User: How does a small binder cover exposed strand edges and hydrophobic side chains while accommodating the charges around them? The target is an SseB protein N-terminal domain-containing protein from Gordonia.

Target: MTTYVDEVRAYLSGFGDPPRLYDALRDVTLVIPLDLHGRLFTLVEAGIPWMLAFTTSERLREFAELTDRDLNEVRYLDVPGHSLIDRVLDQAREPTGLVVDPASPSTMTFPPSRELTPHCYYDDEGEVVR

Starting minibinder: MYLVKVKSSPEQVAEREAILKEIAGDDLAYRREPDGTIIAAFFEEEQAKEAARRLGAKKIEVQELN

Backbone model:
């Protein structure tokens, strides 16, 4: 098993293997920001909610600075990728994607597809499957 | 998910982390502060209650997605 960072680099360079990338995602520990009320950050883009996650606290700090967020109020948890996927995203009320290391050279977008969340996804026609 | 905040000295952290991992297993989500304070998140309320009971935490915060 290669690291998540290695699989992202391979994917972005045209040498990626999607099954390996998803396996690596499940094994990586992700930094997940919480707001002051303890809620997980999501953004809606193109009508789809996206959860933000970070491979390091440095990536989170960089993102917070770029988006002009108060670093003193950013709390976070270290969450195993499989827990985030299986216990949060796959159980969400609507299909939710995942963006890892947003606004960075290593940004990776994981659409809410069967591969990510098999019990809560959009099919090929854009219909919700739950 | 259910948050439990455990105030610890640096000397107590390993023992308390072991207890939290025993309760949550592979699903333990947590943050360790430099002063030894641990913030742990559980996906089941009964796990959070057990952690609070074993570690003497007085409050469980309920956290929502979004």
């Amino acid at each position: 098993m290669t690291t998540y960072v290695d699989e992202v680099r391979a994917y972005l360079s045209g040498f990626g293997d999607p099954p390996r990338l998803y396996d690596a995602l499940r094994d990586v520990t992700l930094v997940i920001p919480l707001d002051l009320h303890g809620r997980l950050f999501t953004l809606v883009e193109a009508g789809i909610p996206w959860m933000l996650a970070f491979t390091t606290s440095e990536r989170l700090r960089e993102f917070a600075e770029l988006t002009d967020r108060d670093l003193n109020e950013v709390r976070y948890l270290d969450v195993p990728g499989h827990s985030l996927i299986d216990r949060v995203l796959d159980q969400a009320r609507e299909p939710t994607g995942l963006v890892v290391d947003p606004a960075s050279p290593s940004t990776m977008t994981f659409p809410p597809s069967r591969e990510l969340t098999p019990h809560c996804y959009y099919d090929d026609e854009g219909e919700v499957v739950r | 998910m259910y948050l439990v905040k455990v105030k610890s000295s640096p000397e107590q952290v390993a023992e308390r982390e072991a207890i939290l991992k025993e309760i949550a297993g592979d699903d333990l989500a947590y943050r360790r502060e430099p002063d030894g304070t641990i913030i742990a998140a559980f996906f089941e309320e009964e796990q959070a209650k057990e952690a609070a009971r074993r570690l003497g935490a007085k409050k469980i915060e309920v956290q929502e997605l979004n």

Model: Strand edges offer backbone hydrogen bonds, hydrophobic patches offer packing, and charges need partners or water. All binding effects described here come from computed structures, not experiments. Each step is compared with the reference, the best design so far.

User: What does leucine in place of the binder's Arg31 do?

Model: It is predicted to impair binding. Arginine, on the binder's second strand, hydrogen-bonds to target Tyr76 and rests against Tyr76 and Leu77. Leucine's side chain cannot hydrogen-bond, but no reliable complex emerges to confirm that cause.

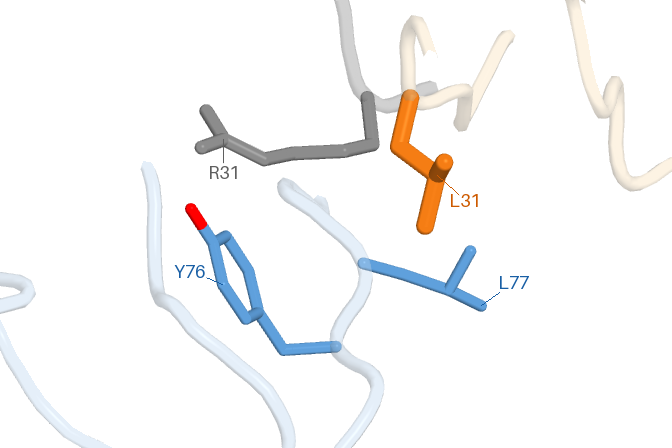
Leucine (orange) in place of Arg31 (gray), with target Tyr76 and Leu77 (blue). Throughout, dashed lines are the polar contacts of just the one model drawn; the description keeps to bonds found in a majority of the models.

User: And tryptophan in place of Asp27?

Model: Predicted binding is reduced. This loop aspartate hydrogen-bonds to target Ser83 and forms a salt bridge with Arg87. Bulky, neutral tryptophan cannot pair that charge, and the binder's placement becomes uncertain.

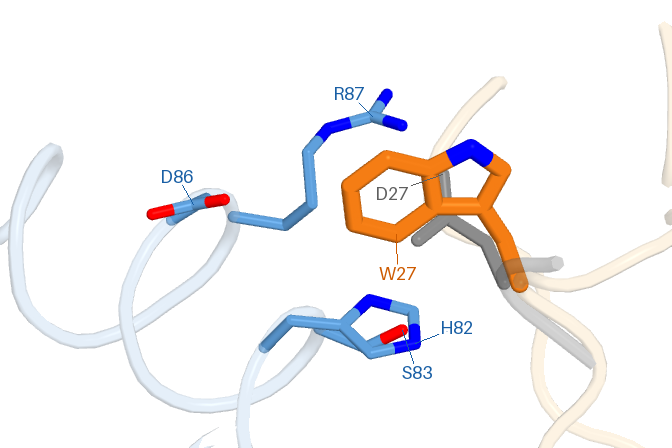
Tryptophan in place of Asp27, with target Ser83 and Arg87.

User: Lysine in place of Gln63?

Model: Predicted binding is essentially unchanged, so the reference stays. Glutamine, on the fourth strand, touches target Gly38 and hydrogen-bonds to its backbone. Lysine's contacts cannot be read reliably.

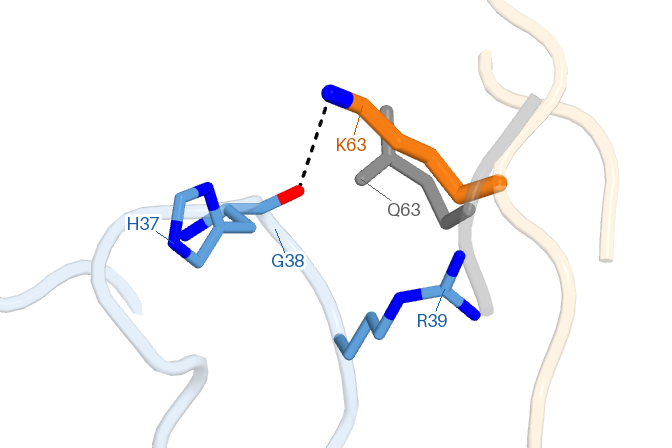
Lysine in place of Gln63, with target Gly38 and Arg39.

User: What about tyrosine in place of Arg31?

Model: This is expected to be a weaker binder. No dependable arrangement emerges; the ring, like leucine, apparently cannot replace arginine's interactions with target Tyr76 and Leu77.

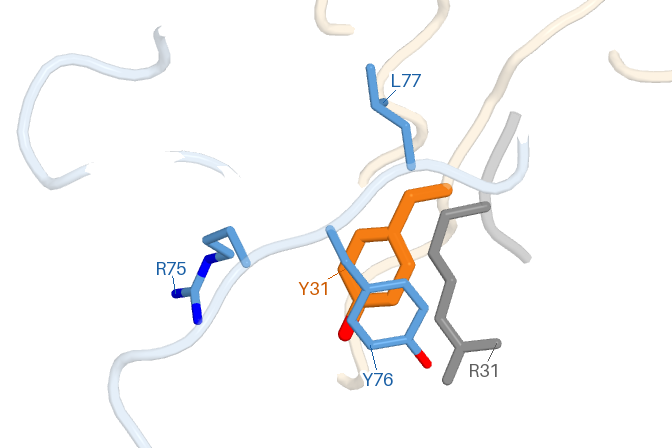
Tyrosine in place of Arg31, with target Tyr76 and Leu77.

User: Histidine in place of Tyr30, together with serine in place of Gln63?

Model: The modelled interface improves, and both mutations enter the reference. Histidine keeps the backbone pairing with target Asp78, while serine keeps the hydrogen bond to Gly38 without glutamine's packing. Binder Ile39 now meets target Arg75 and Leu77, though binder Asp27 loses its packing against Arg87. This step cannot separate the mutations' effects.

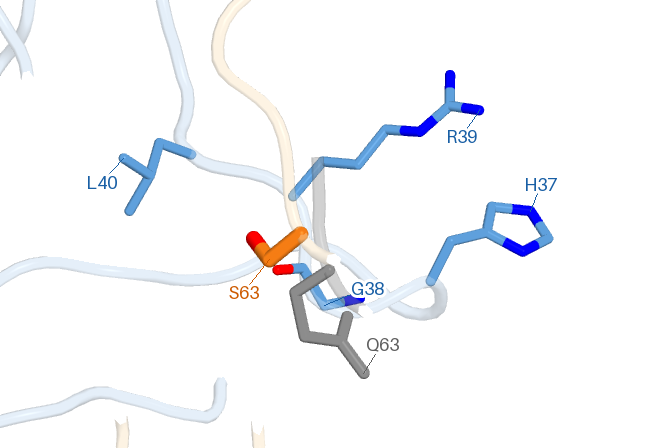
Serine in place of Gln63, with target Gly38 and Arg39.

User: Methionine in place of Glu33?

Model: The design is predicted to bind more weakly. Glutamate, on the second strand, only grazes target Arg75. Methionine makes no lasting contact, and binder Ile39 loses Arg75 too. The negative charge may help hold that arginine nearby.

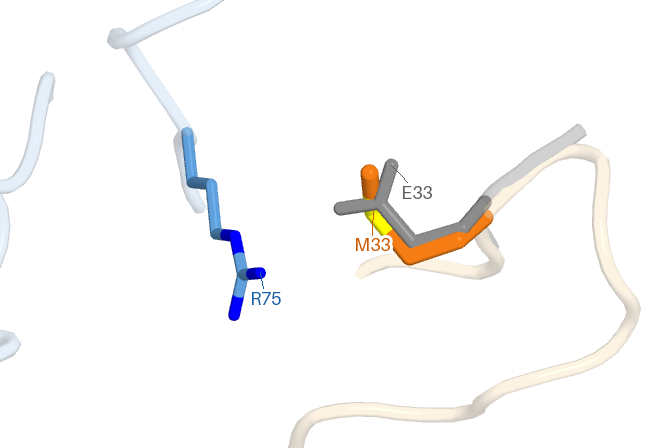
Methionine in place of Glu33, with target Arg75.

User: Leucine in place of Ala41?

Model: Predicted binding is greatly improved, and leucine is carried forward. Alanine, on the third strand, scarcely reaches target Leu77, whereas leucine sits against it, plausibly filling a hydrophobic gap. Binder Met1, Leu3 and Glu64 also gain contacts with target Val88, Gly38 and Arg39, respectively.

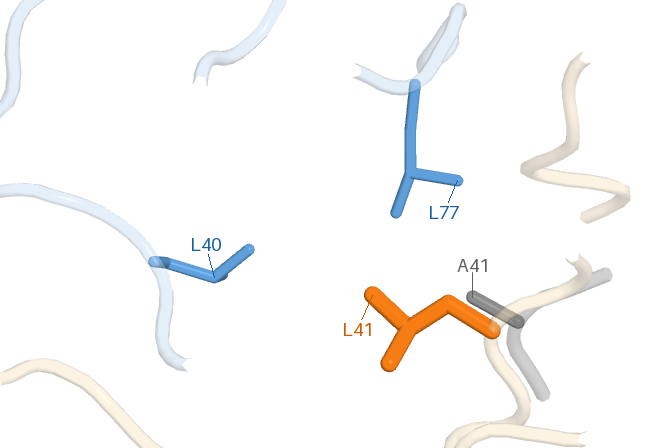
Leucine in place of Ala41, with target Leu40 and Leu77.

User: Valine in place of Ala29, plus leucine in place of Phe43?

Model: The modelled interface deteriorates sharply. In the reference's loops, Ala29 touches target Val79, and Phe43 covers target Ser83, Arg87 and Val88. Valine might crowd its site, or leucine might cover too little; there is no trustworthy complex to decide between them.

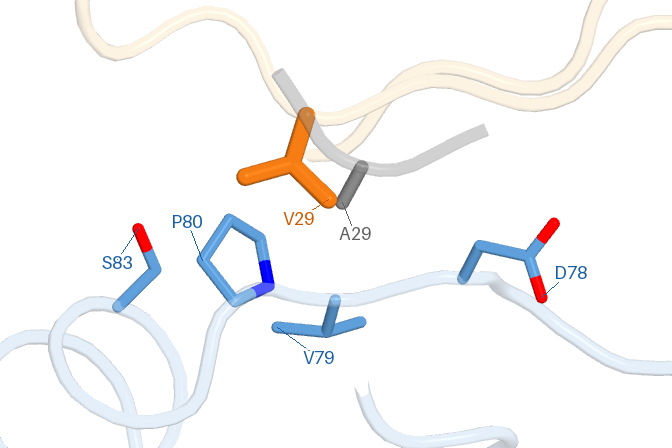
Valine in place of Ala29, with target Val79 and Pro80.

User: Lysine in place of both Asp27 and Leu65?

Model: This is expected to be a far weaker binder. Asp27 pairs with target Arg87, while Leu65, in the binder's tail, nestles among target Leu40, Thr42, Met51 and Val88. The new placement is uncertain, but charge repulsion at the first site and charge burial at the second are both plausible.

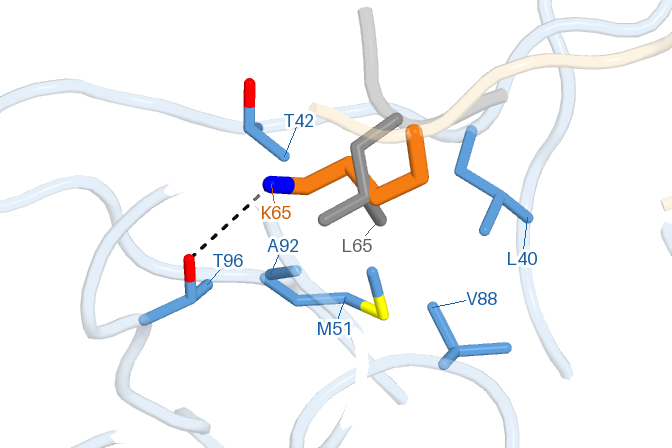
Lysine in place of Leu65, with target Leu40, Met51 and Val88.

User: Asparagine in place of Arg31?

Model: It is predicted to improve binding and joins the reference. Arginine at this stage lies against target Tyr76 and Leu77 and forms a salt bridge with Asp78. Asparagine retains only Tyr76 but hydrogen-bonds to its backbone. A short amide seems to suit this strand edge in a way leucine and tyrosine do not.

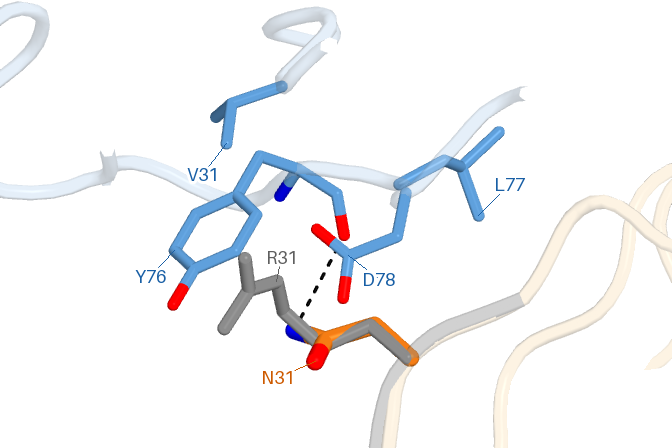
Asparagine in place of Arg31, with target Tyr76, Leu77 and Asp78.

User: Arginine in place of Glu15, with glutamine in place of Ser63?

Model: Predicted binding is greatly reduced. Position 15, in the binder's first helix, has no persistent target contact either way. Glutamine keeps the bond to target Gly38 and leans on Arg39. However, binder Glu64 loses its contact with Arg39 and its backbone pairing with target Leu40, and binder Leu3 leaves Gly38.

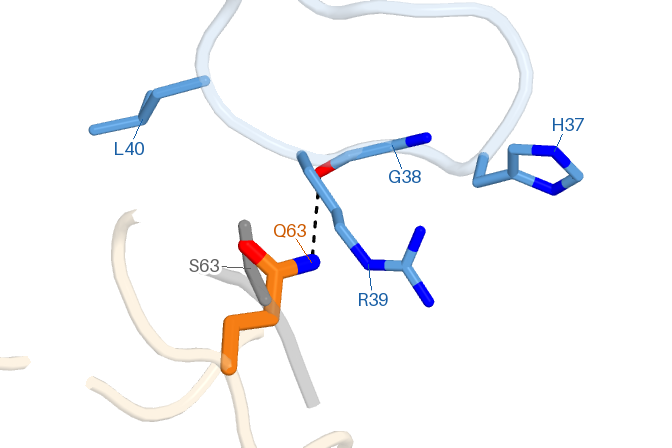
Glutamine in place of Ser63, with target Gly38, Arg39 and Leu40.

User: How does methionine in place of Glu33 fare on this reference?

Model: Again, it is predicted to impair binding. Glutamate now forms a salt bridge with target Arg75. Methionine touches that arginine, but packing apparently cannot make up for the charge pair.

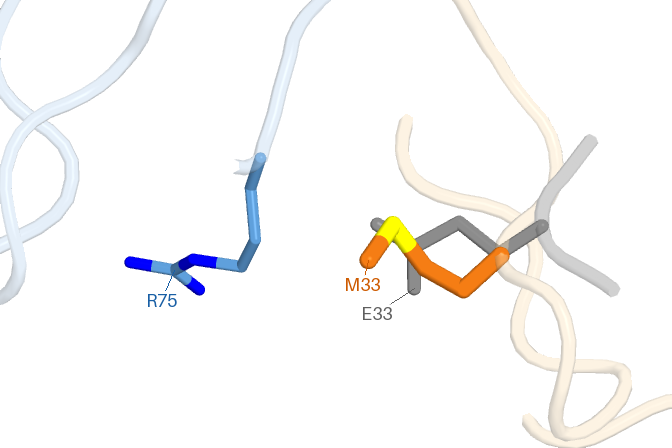
Methionine in place of Glu33, with target Arg75.

User: Alanine in place of Leu3, and asparagine in place of Asp27?

Model: The design is predicted to bind much more weakly. Leu3, on the first strand, contacts target Leu34 and Gly38, which alanine may be too short to reach. Asparagine removes the charge facing target Arg87. Either could matter, and the complex is too uncertain to interpret.

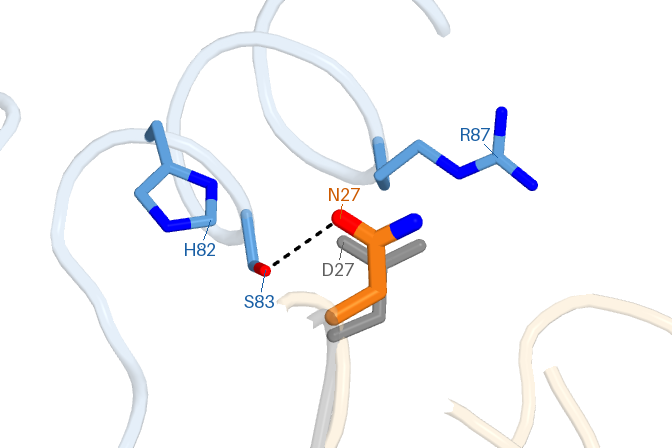
Asparagine in place of Asp27, with target Ser83 and Arg87.

User: Glutamine in place of Ser63 alone?

Model: The modelled interface deteriorates. Glutamine again meets target Arg39, and binder Leu3 and Glu64 lose the same contacts, although binder Asn31 gains target Leu77. The longer side chain probably displaces its neighbours. The larger drop when Arg15 accompanies it has no clear explanation in the contacts.

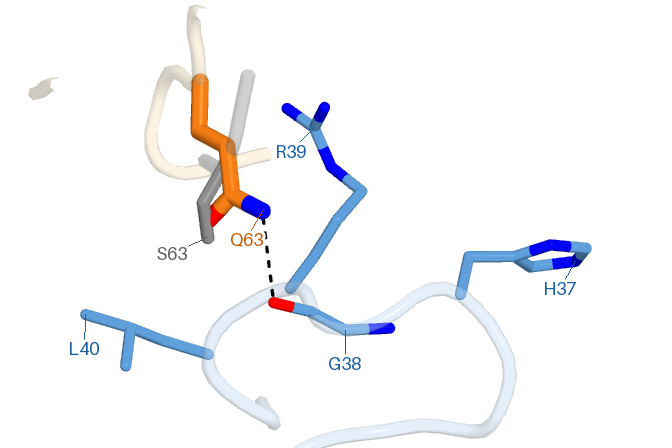
Glutamine in place of Ser63, with target Gly38, Arg39 and Leu40.

User: Tyrosine in place of His30?

Model: Predicted binding is about the same, and histidine stays. Both residues pair with target Asp78 through the backbone. With the previous step, this suggests that Ser63 drives the gain from the earlier double mutation.

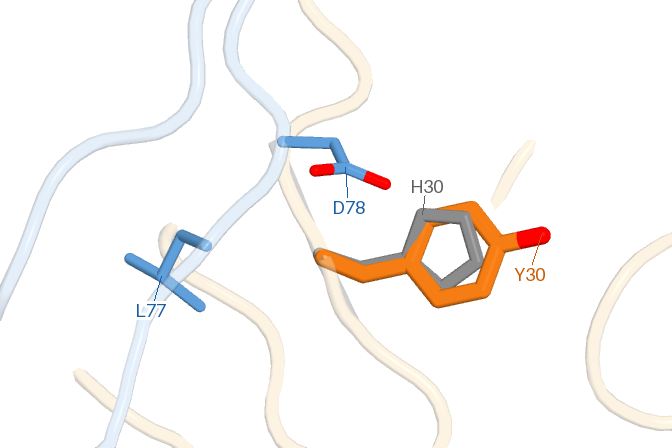
Tyrosine in place of His30, with target Leu77 and Asp78.

User: Glutamate in place of Asp26?

Model: The modelled interface holds steady, and the reference keeps aspartate. This loop position hydrogen-bonds to target His82 through its own backbone in both cases, so the extra length probably matters little.

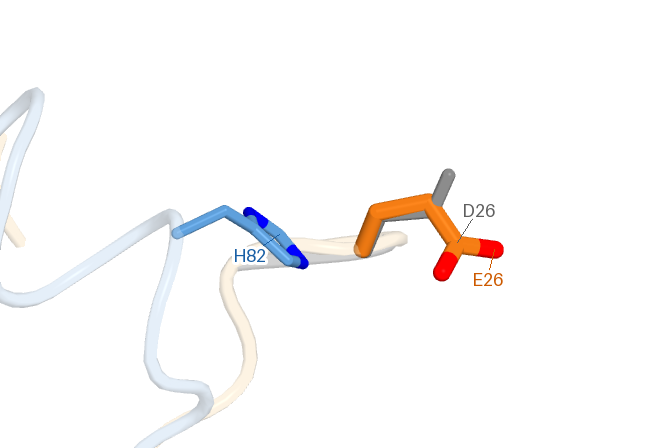
Glutamate in place of Asp26, with target His82.

User: Leucine in place of His30?

Model: This mutation is predicted to impair binding severely. The backbone bond to target Asp78 survives, so the contacts do not explain it. Histidine and tyrosine both have flat rings, which might support the binder's own structure.

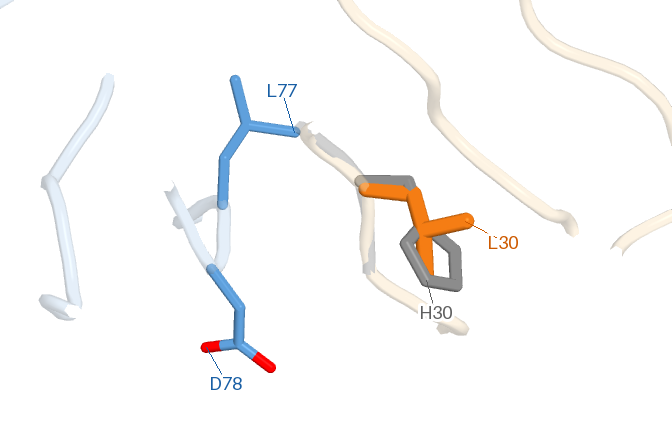
Leucine in place of His30, with target Leu77 and Asp78.

User: Glutamine in place of Glu44?

Model: Predicted binding is practically unchanged, and glutamate remains. Its salt bridge from a binder loop to target Arg87 disappears, with no stable replacement. That bridge may be dispensable because binder Asp27 already pairs with the same arginine.

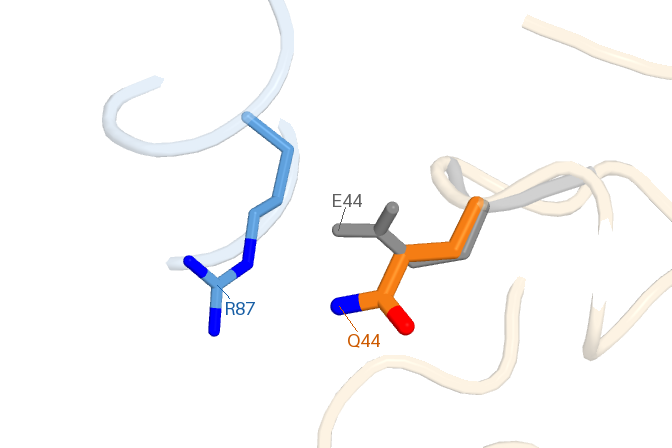
Glutamine in place of Glu44, with target Arg87.

User: Glycine in place of Asp27, with glutamate in place of Asn66?

Model: A much weaker binder is expected. Glycine bonds to target Ser83 through its backbone but forfeits the Arg87 salt bridge, and binder Asp26 loses target His82. At the binder's end, glutamate keeps the bonds to the target backbone but loses asparagine's hydrogen bonds to the Asp35 and Thr42 side chains, and puts a like charge beside Asp35. Both mutations could contribute.

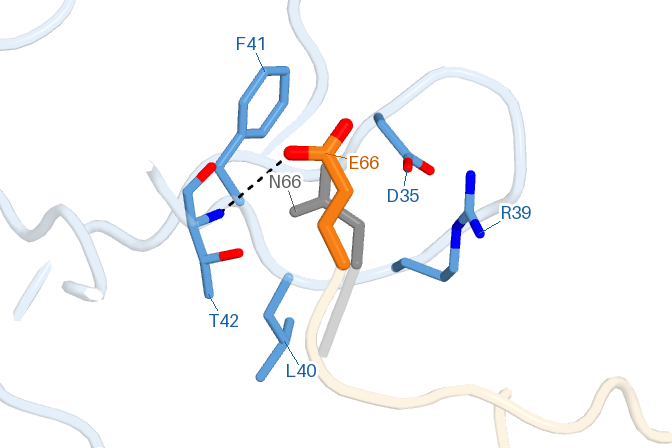
Glutamate in place of Asn66, with target Asp35, Leu40 and Thr42.

User: Which design comes out best overall?

Model: The one carrying His30, Asn31, Leu41 and Ser63. It is predicted to bind far more tightly than the start, with a confidently modelled interface.

Final design: MYLVKVKSSPEQVAEREAILKEIAGDDLAHNREPDGTIIALFFEEEQAKEAARRLGAKKIEVSELN

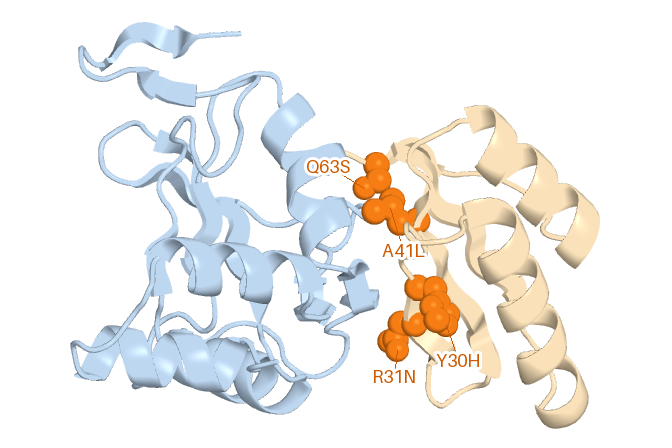
The final complex, with the target pale blue, the binder pale orange and side chains that differ from the start as orange spheres.

User: What does this target want from a binder?

Model: The predictions favor backbone pairing along two edges: binder position 30 with target Asp78, and positions 64 and 66 with target Leu40. Around these, they favor leucine at 41 against target Leu77, a short amide at 31 for the backbone of target Tyr76, and a small polar residue at 63 beside target Gly38. Acids at 27 and 33 suit target Arg87 and Arg75, and position 30 fares best with a ring.

Binder Leu3, Ala29, Phe43 and Leu65 supply hydrophobic packing, and Asn66 supplies hydrogen bonds. Keeping them looks prudent, though each is changed only in a double mutation. Positions 26 and 44 tolerate conservative changes.

The predictions disfavor losing the acid at 27 or 33, leucine at 30, leucine or tyrosine at 31, and glutamine at 63. Less certainly, they argue against a charge at 65 or an acid facing target Asp35.